The target is a HEAT repeat domain-containing protein from Acidianus.

Target sequence: MESRIKEYLQSEDKELKHEAWNYVEAHYKELGKDFIIEMLKFPDTGTRYRAWNFVKKLVEEKFLTVEECKALSPYFLEMLKDNNVVVRALSWYVTLIPLIDIGIIDKEKVVKEYSRYLCEIKEQEYKDVLEEVREELGIKC

Starting antibody Fv, with its heavy (H:) and light (L:) chains each numbered sequentially: VH: EVKLEESGGGLVQPGGSMKLSCVASGFHLYNKYINWVRQSPEKGLEWVAEIYIDLFEDVTYYAESVKGRFTISSDKSKRSVYLQMNNLRAEDTGIYFCSLSNPFGSYWGQGTLVTVSS VL: QAVVTQESALTTSPGETVTLTCRSSTGTVTDIQYANWVQEKPDHLFTGLIGGTDSRLPGVPARFSGSLIGDKAALTITGAQTDDEAIYFCALRYLGYTVFGGGTKLTVL

In silico complex, binder last:
Amino acid sequence: MESRIKEYLQSEDKELKHEAWNYVEAHYKELGKDFIIEMLKFPDTGTRYRAWNFVKKLVEEKFLTVEECKALSPYFLEMLKDNNVVVRALSWYVTLIPLIDIGIIDKEKVVKEYSRYLCEIKEQEYKDVLEEVREELGIKC
Amino acid sequence: EVKLEESGGGLVQPGGSMKLSCVASGFHLYNKYINWVRQSPEKGLEWVAEIYIDLFEDVTYYAESVKGRFTISSDKSKRSVYLQMNNLRAEDTGIYFCSLSNPFGSYWGQGTLVTVSS
Amino acid sequence: QAVVTQESALTTSPGETVTLTCRSSTGTVTDIQYANWVQEKPDHLFTGLIGGTDSRLPGVPARFSGSLIGDKAALTITGAQTDDEAIYFCALRYLGYTVFGGGTKLTVL
């Protein structure tokens, strides 16, 4: 079961991958902490992105601790500098702020060490959303 | 504030085509579920289609009654979701709403009327 | 294809607590059905109340709460008001589709 789910979570079939992730969200307590930690480190970027967007719920329900998630934060932080502009932009806009708010990611560290990766995004489709991020974090490009 | 506004409804003959639009304001579409739902006197509320705006590719689902005839799509830069309806039938008549749902509730537009009649 | 069943009508009085239920033909409703509760008032005015089983939308009065009770999803109105008279729909999400219940007409006398 678990190995079949992991196969689906990296599938090129986007509906199968999405349904597999919905299963993980619904059954994370049965799948166990080690399985979820593996999702936070998962090689498939789409699944790892979904996993990091799930972290706030996991911490609020005390399934994971803030300290456990801090230890895994390098697997999120690499997405803030991903070569794929979609991954980078959405990691900054969708995922980062909630992780700062719950104390997993240090705002000052990100501003000091990662700001250039945000500022290098020039694609027009992200202009308004990334301005919101810059204002929230106090990042001047 | 979250707002959704539908447009594009009207009168159309059976076999015809129509495209509905839903414009979102007050939120972005990423990692959101946007649904089309229709209401008719005969069937009440009926879910029609869903789009989830994923990292690389959108994920779409359709009610069995509309598969192969309807297509849901998005334009993220315009914060818009569309429903292309082809080969329309009388039973497709109803008020069409777009709604933002999952996981934290639903926001609804005002609806747009689609009438499929000879 | 699943069927979602709601009470067709309920009557309550101002100040009373009333609970509306949402049953799935597939068995027990859990969090993976992402139960949504929506209020319809005249002229097809739909207002979302609860999503994801128990999450109140911003601006929804605290008297509305969502939960799982037994094998069903539930909407509880604690201290009903006359303005709560409306039709209440639930929706349950399944793998690849969503189903609405038939709606519960709530009368507040």
């Amino acid at each position: 079961m678990e190995s079949r789910i992991k196969e689906y979570l990296q599938s090129e079939d986007k509906e199968l991958k999405h349904e597999a992730w919905n299963y993980v969200e619904a059954h994370y307590k049965e799948l166990g902490k080690d399985f979820i930690i593996e999702m936070l480190k998962f090689p498939d970027t789409g699944t790892r992105y979904r996993a990091w967007n799930f972290v706030k719920k996991l911490v609020e329900e005390k399934f994971l601790t803030v300290e456990e998630c801090k230890a895994l934060s390098p697997y999120f932080l690499e997405m803030l500098k991903d070569n794929n502009v979609v991954v980078r932009a959405l990691s900054w806009y969708v995922t980062l702020i909630p992780l700062i708010d719950i104390g997993i990611i240090d705002k000052e560290k990100v501003v000091k060490e990662y700001s250039r990766y945000l500022c290098e995004i020039k694609e027009q489709e992200y202009k308004d959303v990334l301005e919101e991020v810059r204002e929230e974090l106090g990042i001047k490009c | 504030e979250v707002k959704l506004e539908e447009s594009g409804g009207g009168l159309v003959q059976p076999g015809g085509s129509m495209k509905l639009s839903c414009v979102a304001s007050g939120f972005h579409l990423y990692n959101k579920y946007i649904n089309w739902v229709r209401q008719s006197p005969e069937k009440g509320l009926e879910w029609v289609a869903e789009i989830y705006i994923d990292l690389f590719e959108d994920v779409t689902y359709y009610a069995e009654s509309v598969k192969g005839r309807f297509t849901i799509s998005s334009d993220k830069s315009k914060r818009s979701v569309y429903l292309q309806m082809n080969n329309l039938r009388a039973e497709d008549t109803g008020i069409y709403f777009c709604s933002l749902s999952n996981p934290f509730g639903s926001y609804w537009g005002q609806g747009t009327l689609v009438t499929v009649s000879s | 294809q699943a069927v979602v069943t709601q009470e067709s009508a309920l009557t309550t009085s101002p100040g009373e607590t009333v609970t509306l239920t949402c049953r799935s033909s597939t068995g027990t409703v859990t969090d993976i059905q992402y139960a949504n509760w929506v209020q319809e008032k005249p002229d097809h005015l739909f207002t979302g109340l609860i999503g994801g089983t128990d999450s109140r939308l911003p601006g929804v009065p605290a008297r509305f709460s969502g939960s799982l009770i037994g094998d069903k999803a539930a909407l509880t109105i604690t201290g009903a008001q006359t303005d709560d008279e409306a039709i209440y729909f639930c929706a349950l999400r399944y793998l690849g589709y969503t189903v609405f219940g038939g709606g519960t007409k709530l009368t507040v006398l």

All structures and binding outcomes here are computed predictions, not measurements.

The first candidate changes H:histidine 28 to threonine, H:asparagine 31 to aspartate and L:leucine 95 to phenylalanine. The starting design cannot be placed reliably on the target, so the old contacts are unknown. With these replacements in place, the binder is predicted to bind worse. It still has no dependable pose to explain why. The start remains the reference, the best design so far, on which each candidate is built.

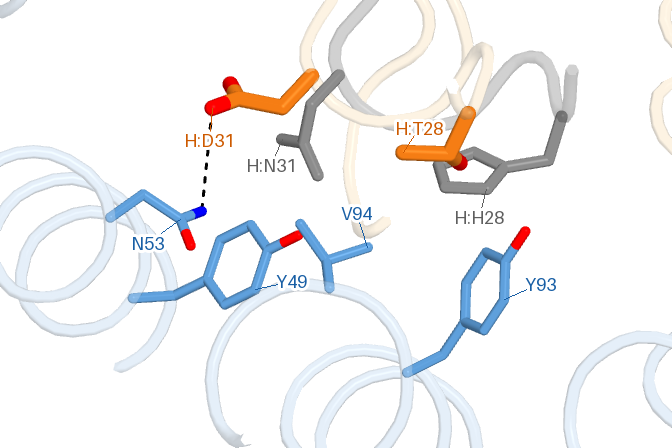
H:asparagine 31 to aspartate and H:histidine 28 to threonine, with old side chains gray, new ones orange and target Tyr49, Tyr93 and Val94 blue. The close-ups each come from a single predicted structure, whose polar contacts are dashed; the discussion ignores those that don't recur across predictions.

The next candidate changes H:leucine 55 to isoleucine and L:tyrosine 34 to leucine, again with no known prior contacts. Compared with the reference, its predicted binding is better, and both replacements are kept. A defined pose emerges: H:Ile55 rests against target Tyr49, Val87 and Leu90, while L:Leu34 only grazes target Ala26. Isoleucine may fit that hydrophobic patch better, or removing the bulky tyrosine may let the light chain settle.

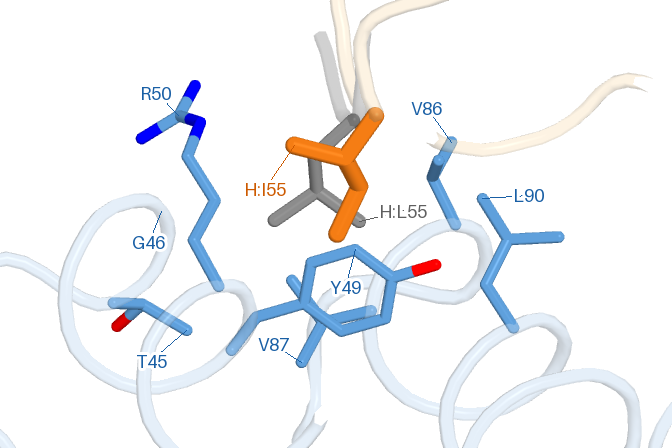
H:leucine 55 to isoleucine, with target Tyr49, Val87 and Leu90.

H:phenylalanine 104 to isoleucine comes with L:isoleucine 32 to aspartate. H:Phe104 lies against target Lys57, and L:Ile32 against target Tyr23 and His27. If you make both replacements, predicted binding rises sharply, giving a new reference. L:Asp32 hydrogen-bonds to His27, while H:Ile104 has no lasting contact. Elsewhere, H:Phe56 gains packing with target Val86, and H:Tyr61 with target Glu15. A carboxylate is a good partner for histidine, which may explain part of the gain.

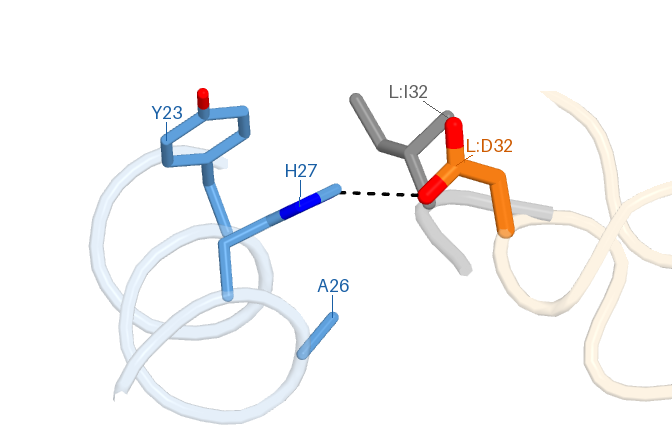
L:isoleucine 32 to aspartate, with target Tyr23, Ala26 and His27.

Another candidate changes H:tyrosine 30 to phenylalanine, H:isoleucine 55 to methionine and H:valine 59 to glutamine. On the target, H:Tyr30 touches Leu90, Tyr93 and Val94; H:Ile55 touches Tyr49, Val87 and Leu90; and H:Val59 touches Glu15 and His18. With all three in place, the binder is expected to bind far worse, so the reference stands. The pose becomes uncertain. Losing a hydroxyl, or exchanging compact branched side chains for flexible ones, could be responsible.

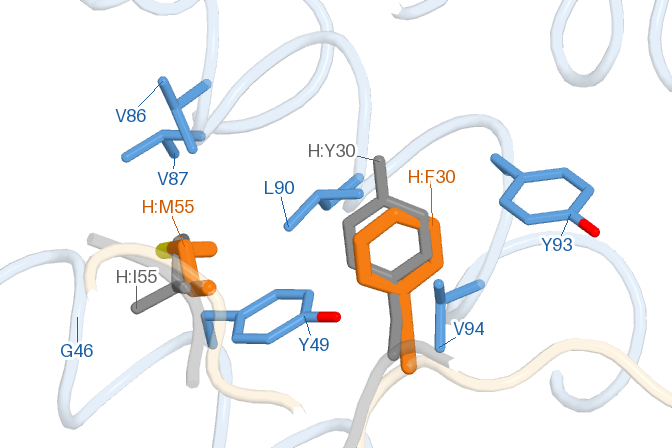
H:isoleucine 55 to methionine and H:tyrosine 30 to phenylalanine, with target Tyr49, Val87, Leu90 and Tyr93.

Next come H:tyrosine 33 to alanine and H:tyrosine 52 to methionine. Both tyrosines lean on target His18, and H:Tyr33 also hydrogen-bonds to target His18 and Asn22. Against the reference, this variant's modelled binding is far worse, and it is dropped. No reliable pose remains, perhaps because two aromatic supports around His18 disappear together.

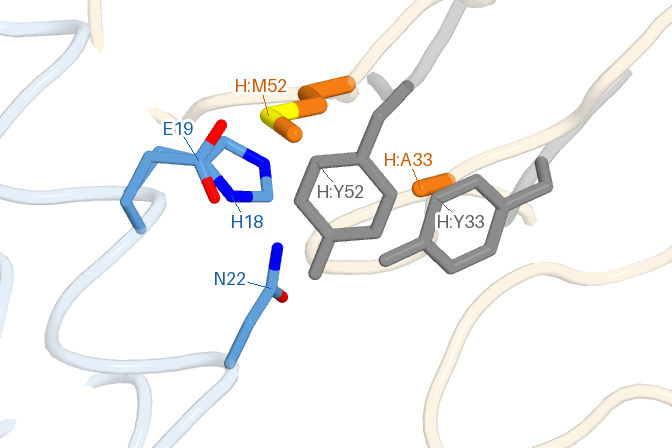
H:tyrosine 33 to alanine and H:tyrosine 52 to methionine, with target His18, Glu19 and Asn22.

The following candidate combines H:tyrosine 33 to serine, H:isoleucine 55 to proline and H:phenylalanine 56 to aspartate. H:Tyr33 bonds to target His18 and Asn22, while the other two cover target Tyr49, Val86, Val87 and Leu90. Make these replacements and computed binding falls steeply, so none is kept. H:Ser33 only brushes His18, H:Pro55 retains Tyr49 and Leu90 but loses Val87, and H:Asp56 makes only marginal contacts. New hydrogen bonds from H:Tyr52 and H:Tyr61 apparently cannot offset the lost bonds and hydrophobic cover.

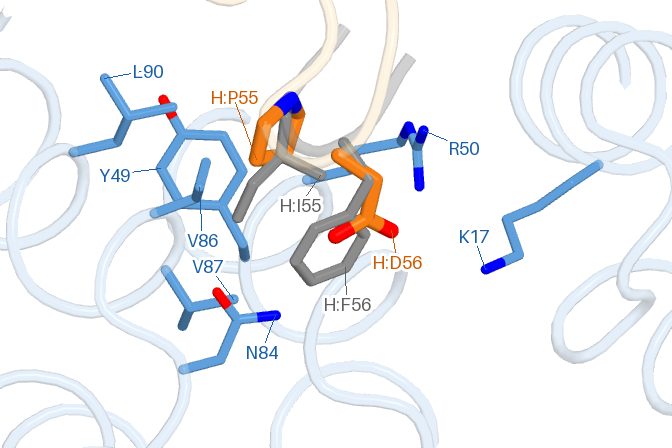
H:isoleucine 55 to proline and H:phenylalanine 56 to aspartate, with target Tyr49, Val86, Val87 and Leu90.

H:tyrosine 33 to asparagine and H:tyrosine 52 to asparagine again replace the two rings against target His18. With them in place, the binder is predicted to bind far worse, and the reference is unchanged. H:Asn52 hydrogen-bonds to target His18 and Arg50, but H:Asn33 hardly reaches His18 and misses target Asn22. H:Phe56 also leaves target Val86. Asparagine is probably too short at position 33, despite being polar.

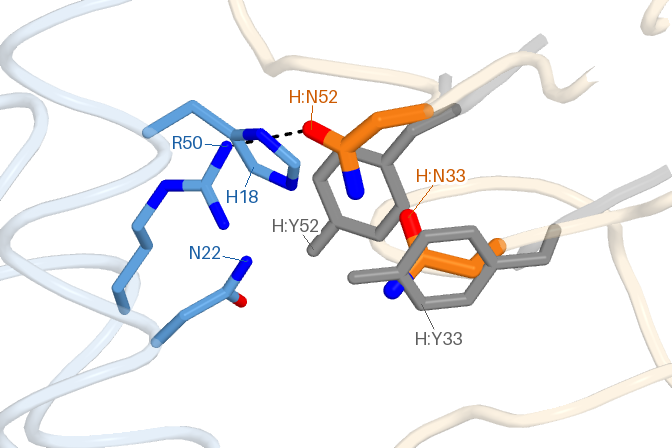
H:tyrosine 52 to asparagine and H:tyrosine 33 to asparagine, with target His18, Asn22 and Arg50.

The next set is H:tyrosine 33 to alanine, H:phenylalanine 56 to aspartate and L:aspartate 32 to isoleucine. H:Tyr33 bonds to target His18 and Asn22, H:Phe56 covers target Val86 and Val87, and L:Asp32 bonds to target His27. Set against the reference, predicted binding is judged far worse, and the candidate is discarded. H:Ala33 has no stable contact, H:Asp56 forms a salt bridge with target Lys17, and L:Ile32 rests on target Tyr23 and His27. One surface ion pair seems a poor exchange for the hydrogen bonds and aromatic packing.

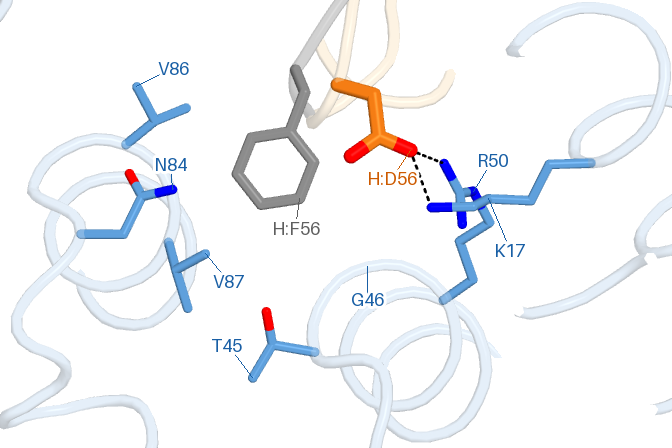
H:phenylalanine 56 to aspartate, with target Lys17, Val86 and Val87.

H:tyrosine 30 to leucine is paired with L:arginine 93 to tyrosine. H:Tyr30 spans target Leu90, Tyr93 and Val94, and L:Arg93 makes a salt bridge with target Glu19. If you make both replacements, expected binding goes far down, so neither is retained. The pose is too uncertain to read, but tyrosine cannot supply arginine's charge, and leucine may cover less surface than a ring.

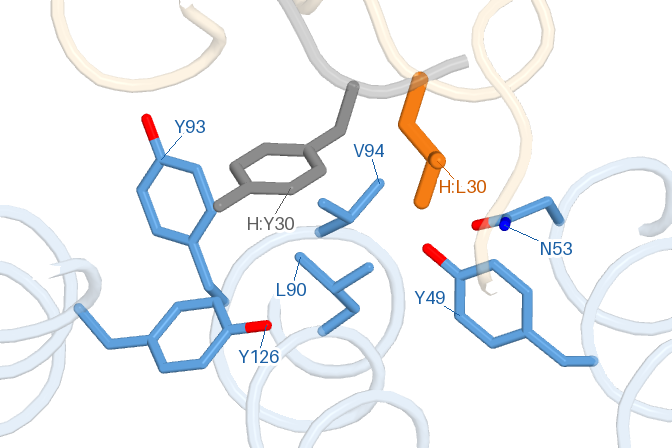
H:tyrosine 30 to leucine, with target Leu90, Tyr93 and Val94.

A further candidate changes H:tyrosine 33 to lysine, L:aspartate 31 to leucine and L:leucine 95 to phenylalanine. H:Tyr33 bonds to target His18 and Asn22, L:Asp31 has no persistent partner, and L:Leu95 touches target Glu19. With these in place, the binder is predicted to bind better and becomes the reference. H:Lys33 keeps the Asn22 bond, while H:Tyr61 now bonds to His18. L:Leu31 meets target His27, and L:Phe95 covers target Leu16 as well as Glu19. Lysine seems to have the reach that shorter residues lack, though the added light-chain packing could equally drive the gain.

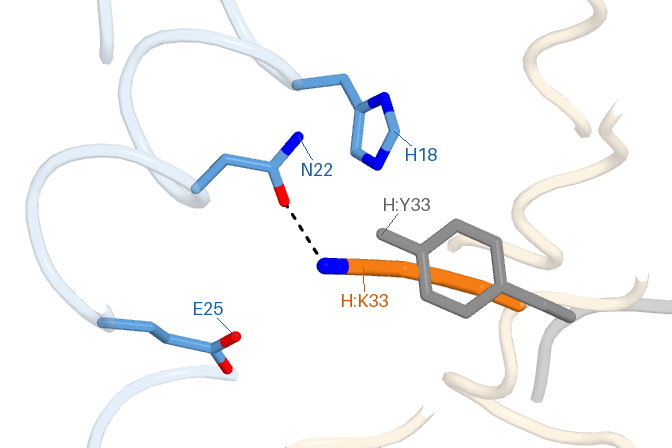
H:tyrosine 33 to lysine, with target His18, Asn22 and Glu25.

Next are H:lysine 33 to tyrosine and L:arginine 93 to lysine, at positions that engage target Asn22 and Glu19 respectively. This variant's computed binding is judged far worse, and the reference holds. H:Tyr33 still bonds to Asn22, but L:Lys93 loses the Glu19 salt bridge, and H:Tyr61 loses its bond to target His18. Since H:Tyr33 serves in earlier references, suspicion falls mainly on L:Lys93, whose charge may not suffice without arginine's length and forked tip.

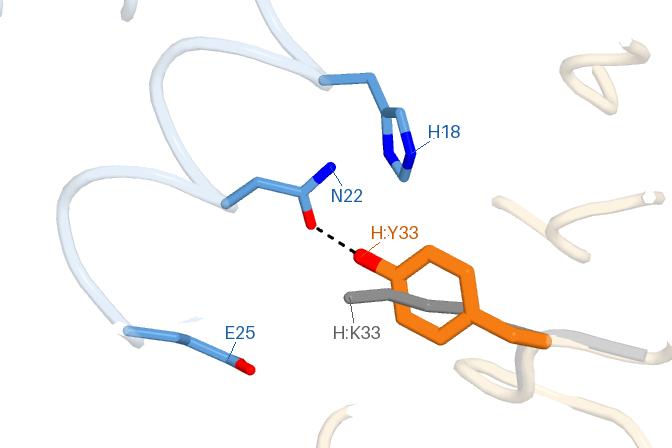
H:lysine 33 to tyrosine, with target His18, Asn22 and Glu25.

Another candidate changes H:histidine 28 to aspartate, L:aspartate 32 to glutamine and L:leucine 34 to tyrosine. H:His28 lies on target Tyr93 and Val94, L:Asp32 bonds to target His27, and L:Leu34 touches target Ala26. Making these replacements sends predicted binding sharply down, and they are set aside. L:Tyr34 contacts more of the target, but L:Gln32 trades the His27 bond for packing with target Tyr23. H:Asp28 merely skims Tyr93 and Val94, H:Tyr30 loses both, and H:Ile55 leaves target Val87. The heavy chain's hydrophobic grip appears to loosen.

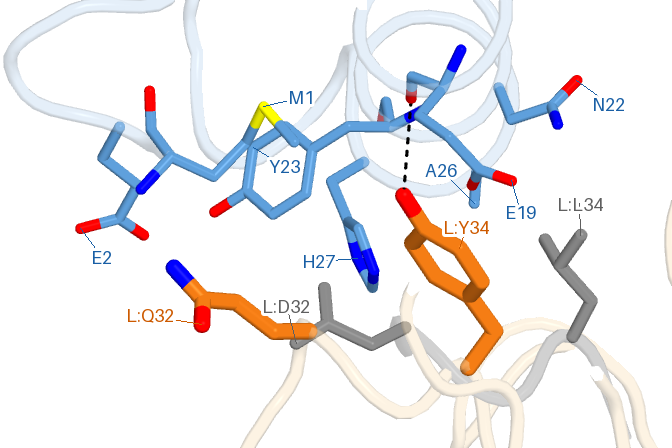
L:leucine 34 to tyrosine and L:aspartate 32 to glutamine, with target Asn22, Tyr23, Ala26 and His27.

H:lysine 33 to serine and L:aspartate 32 to valine alter the hydrogen-bond partners of target Asn22 and His27. With both in place, the binder is expected to bind worse, so the reference stays. Both bonds vanish, leaving H:Ser33 grazing target His18 and L:Val32 grazing target Tyr23. H:Tyr30 and H:Ile55 again lose some packing. These losses probably outweigh the gains, which include a salt bridge from H:Glu57 to target Lys14.

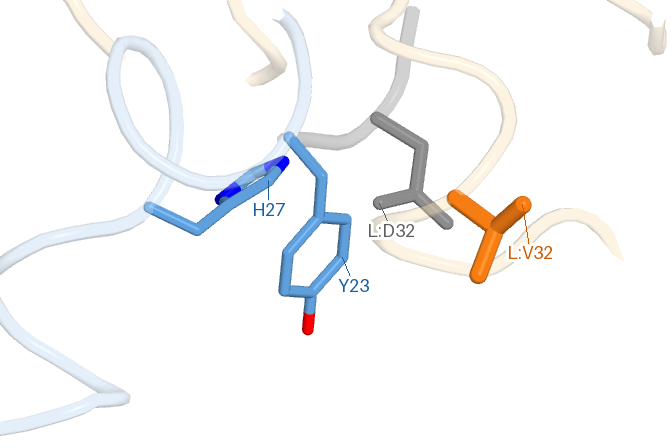
L:aspartate 32 to valine, with target Tyr23 and His27.

The next candidate changes L:threonine 28 to alanine, L:serine 55 to asparagine and L:threonine 98 to tryptophan. Neither threonine has a consistent contact, and L:Ser55 only brushes target Lys57 and Glu61. Compared with the reference, its modelled binding is better, and all three replacements carry forward. L:Asn55 hydrogen-bonds to the backbone of target Ala26, while the other two remain unengaged. H:Tyr52 gains a bond to target Arg50 and L:Leu31 a backbone bond to target His27, though some contacts lapse, including that of H:Ile55 with target Leu90. The new amide may stabilize a shifted pose, but indirect effects of its companions are also possible.

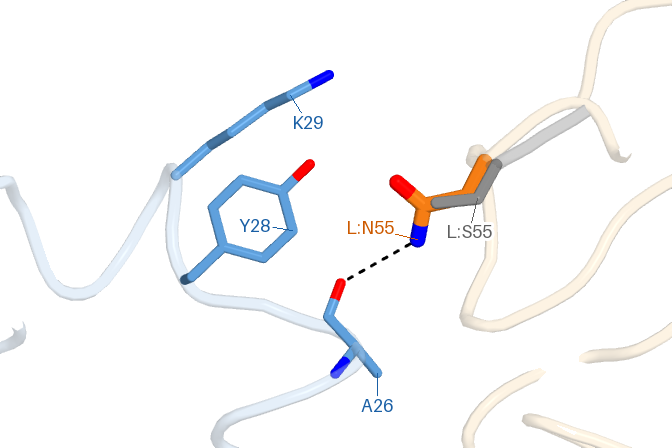
L:serine 55 to asparagine, with target Ala26, Tyr28 and Lys29 and the old binder overlaid on the new pose.

H:lysine 33 to tyrosine now comes with L:leucine 31 to aspartate and L:glycine 96 to lysine. H:Lys33 bonds to target Asn22 and pairs with target Glu25, L:Leu31 covers target Tyr23, His27 and Glu30, and the L:Gly96 backbone bonds to target Glu19. If you make these replacements, predicted binding drops steeply, and none is adopted. L:Lys96 gains a salt bridge with target Glu15, but H:Tyr33 gives up the one with Glu25, and L:Asp31 sits close to Glu30. Repulsion between those carboxylates likely adds to the cost of the lost packing.

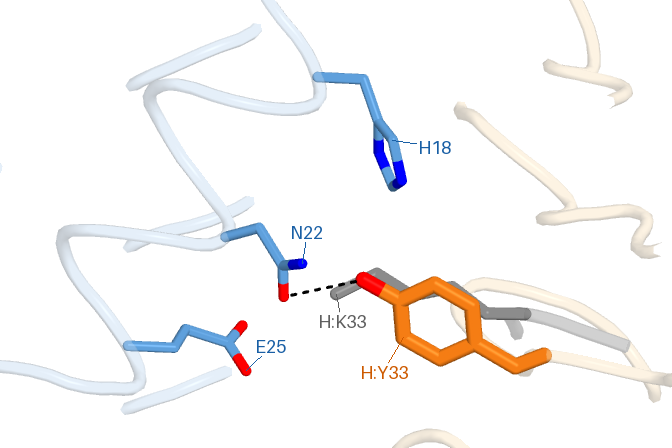
H:lysine 33 to tyrosine, shown beside target His18, Asn22 and Glu25.

H:valine 59 to histidine is combined with L:phenylalanine 95 to threonine. H:Val59 touches target Lys14 and Glu15, and L:Phe95 spans target Glu15, Leu16 and Glu19. With this pair in place, the binder is predicted to bind far worse, leaving the reference unchanged. H:His59 bonds to Glu15 and leans on target His18, but L:Thr95 loses steady contact. The links from H:Lys33 to target Glu25 and from H:Tyr52 to target Arg50 also break. Losing the broad phenyl ring is a plausible cause, though histidine may disturb the fit too.

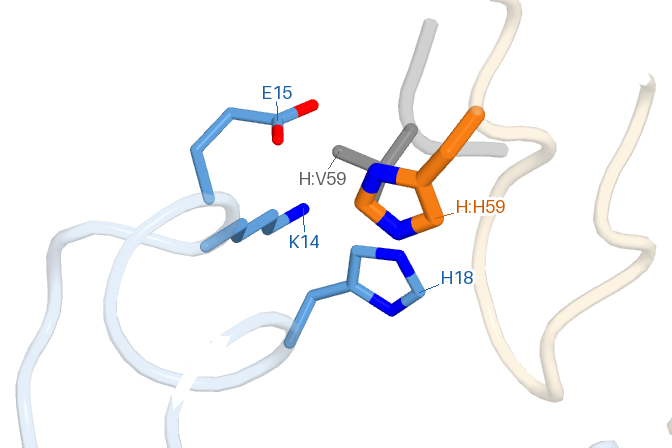
H:valine 59 to histidine, with target Lys14, Glu15 and His18.

The best design overall is the candidate that introduces L:Ala28, L:Asn55 and L:Trp98. It also carries H:Lys33, H:Ile55, H:Ile104, L:Leu31, L:Asp32, L:Leu34 and L:Phe95. Its interface is modelled confidently, and its predicted binding is far better than that of the start.

Final sequence: VH: EVKLEESGGGLVQPGGSMKLSCVASGFHLYNKKINWVRQSPEKGLEWVAEIYIDIFEDVTYYAESVKGRFTISSDKSKRSVYLQMNNLRAEDTGIYFCSLSNPIGSYWGQGTLVTVSS VL: QAVVTQESALTTSPGETVTLTCRSSTGAVTLDQLANWVQEKPDHLFTGLIGGTDNRLPGVPARFSGSLIGDKAALTITGAQTDDEAIYFCALRYFGYWVFGGGTKLTVL

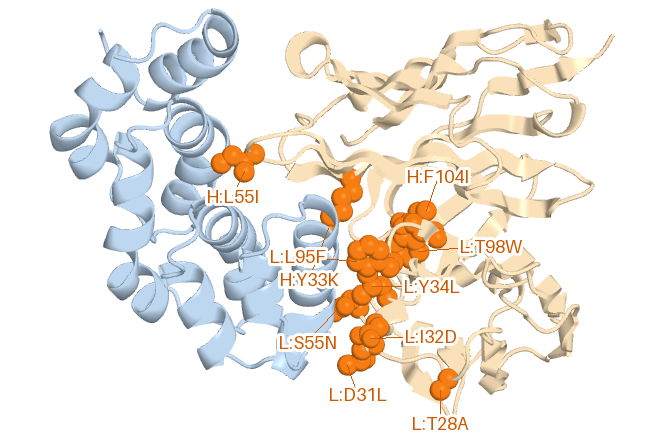
The final complex, with the target pale blue, the binder pale orange and side chains that differ from the start as orange spheres.

The predictions favor a binder that engages two kinds of surface, although no replacement is tested alone and individual roles remain inferences. The hydrophobic patch of target Tyr49, Val86, Val87, Leu90, Tyr93 and Val94 suits rings and branched side chains: H:His28, H:Tyr30, H:Ile55 and H:Phe56. Beside it, H:Asn31 bonds to Tyr49, and H:Tyr52 and H:Asp54 hold target Arg50.

The glutamate-rich stretch from target Lys14 to Glu30 favors long positive side chains, with H:Lys33 reaching Asn22 and Glu25, and L:Arg93 reaching Glu19. It also takes aromatic packing from H:Tyr52, H:Tyr61 and L:Phe95, nonpolar cover from L:Leu31 and L:Leu34, and a hydrogen bond from L:Asn55. L:Asp32 appears worth keeping, since every candidate that replaces it fares worse, although its His27 bond is not among the final contacts.

The predictions disfavor short side chains in place of H:Lys33, aspartate on the hydrophobic patch or beside target Glu30, and the loss of L:Arg93 or the L:Phe95 ring. A new salt bridge or hydrogen bond is seldom expected to repay the loss of several established contacts.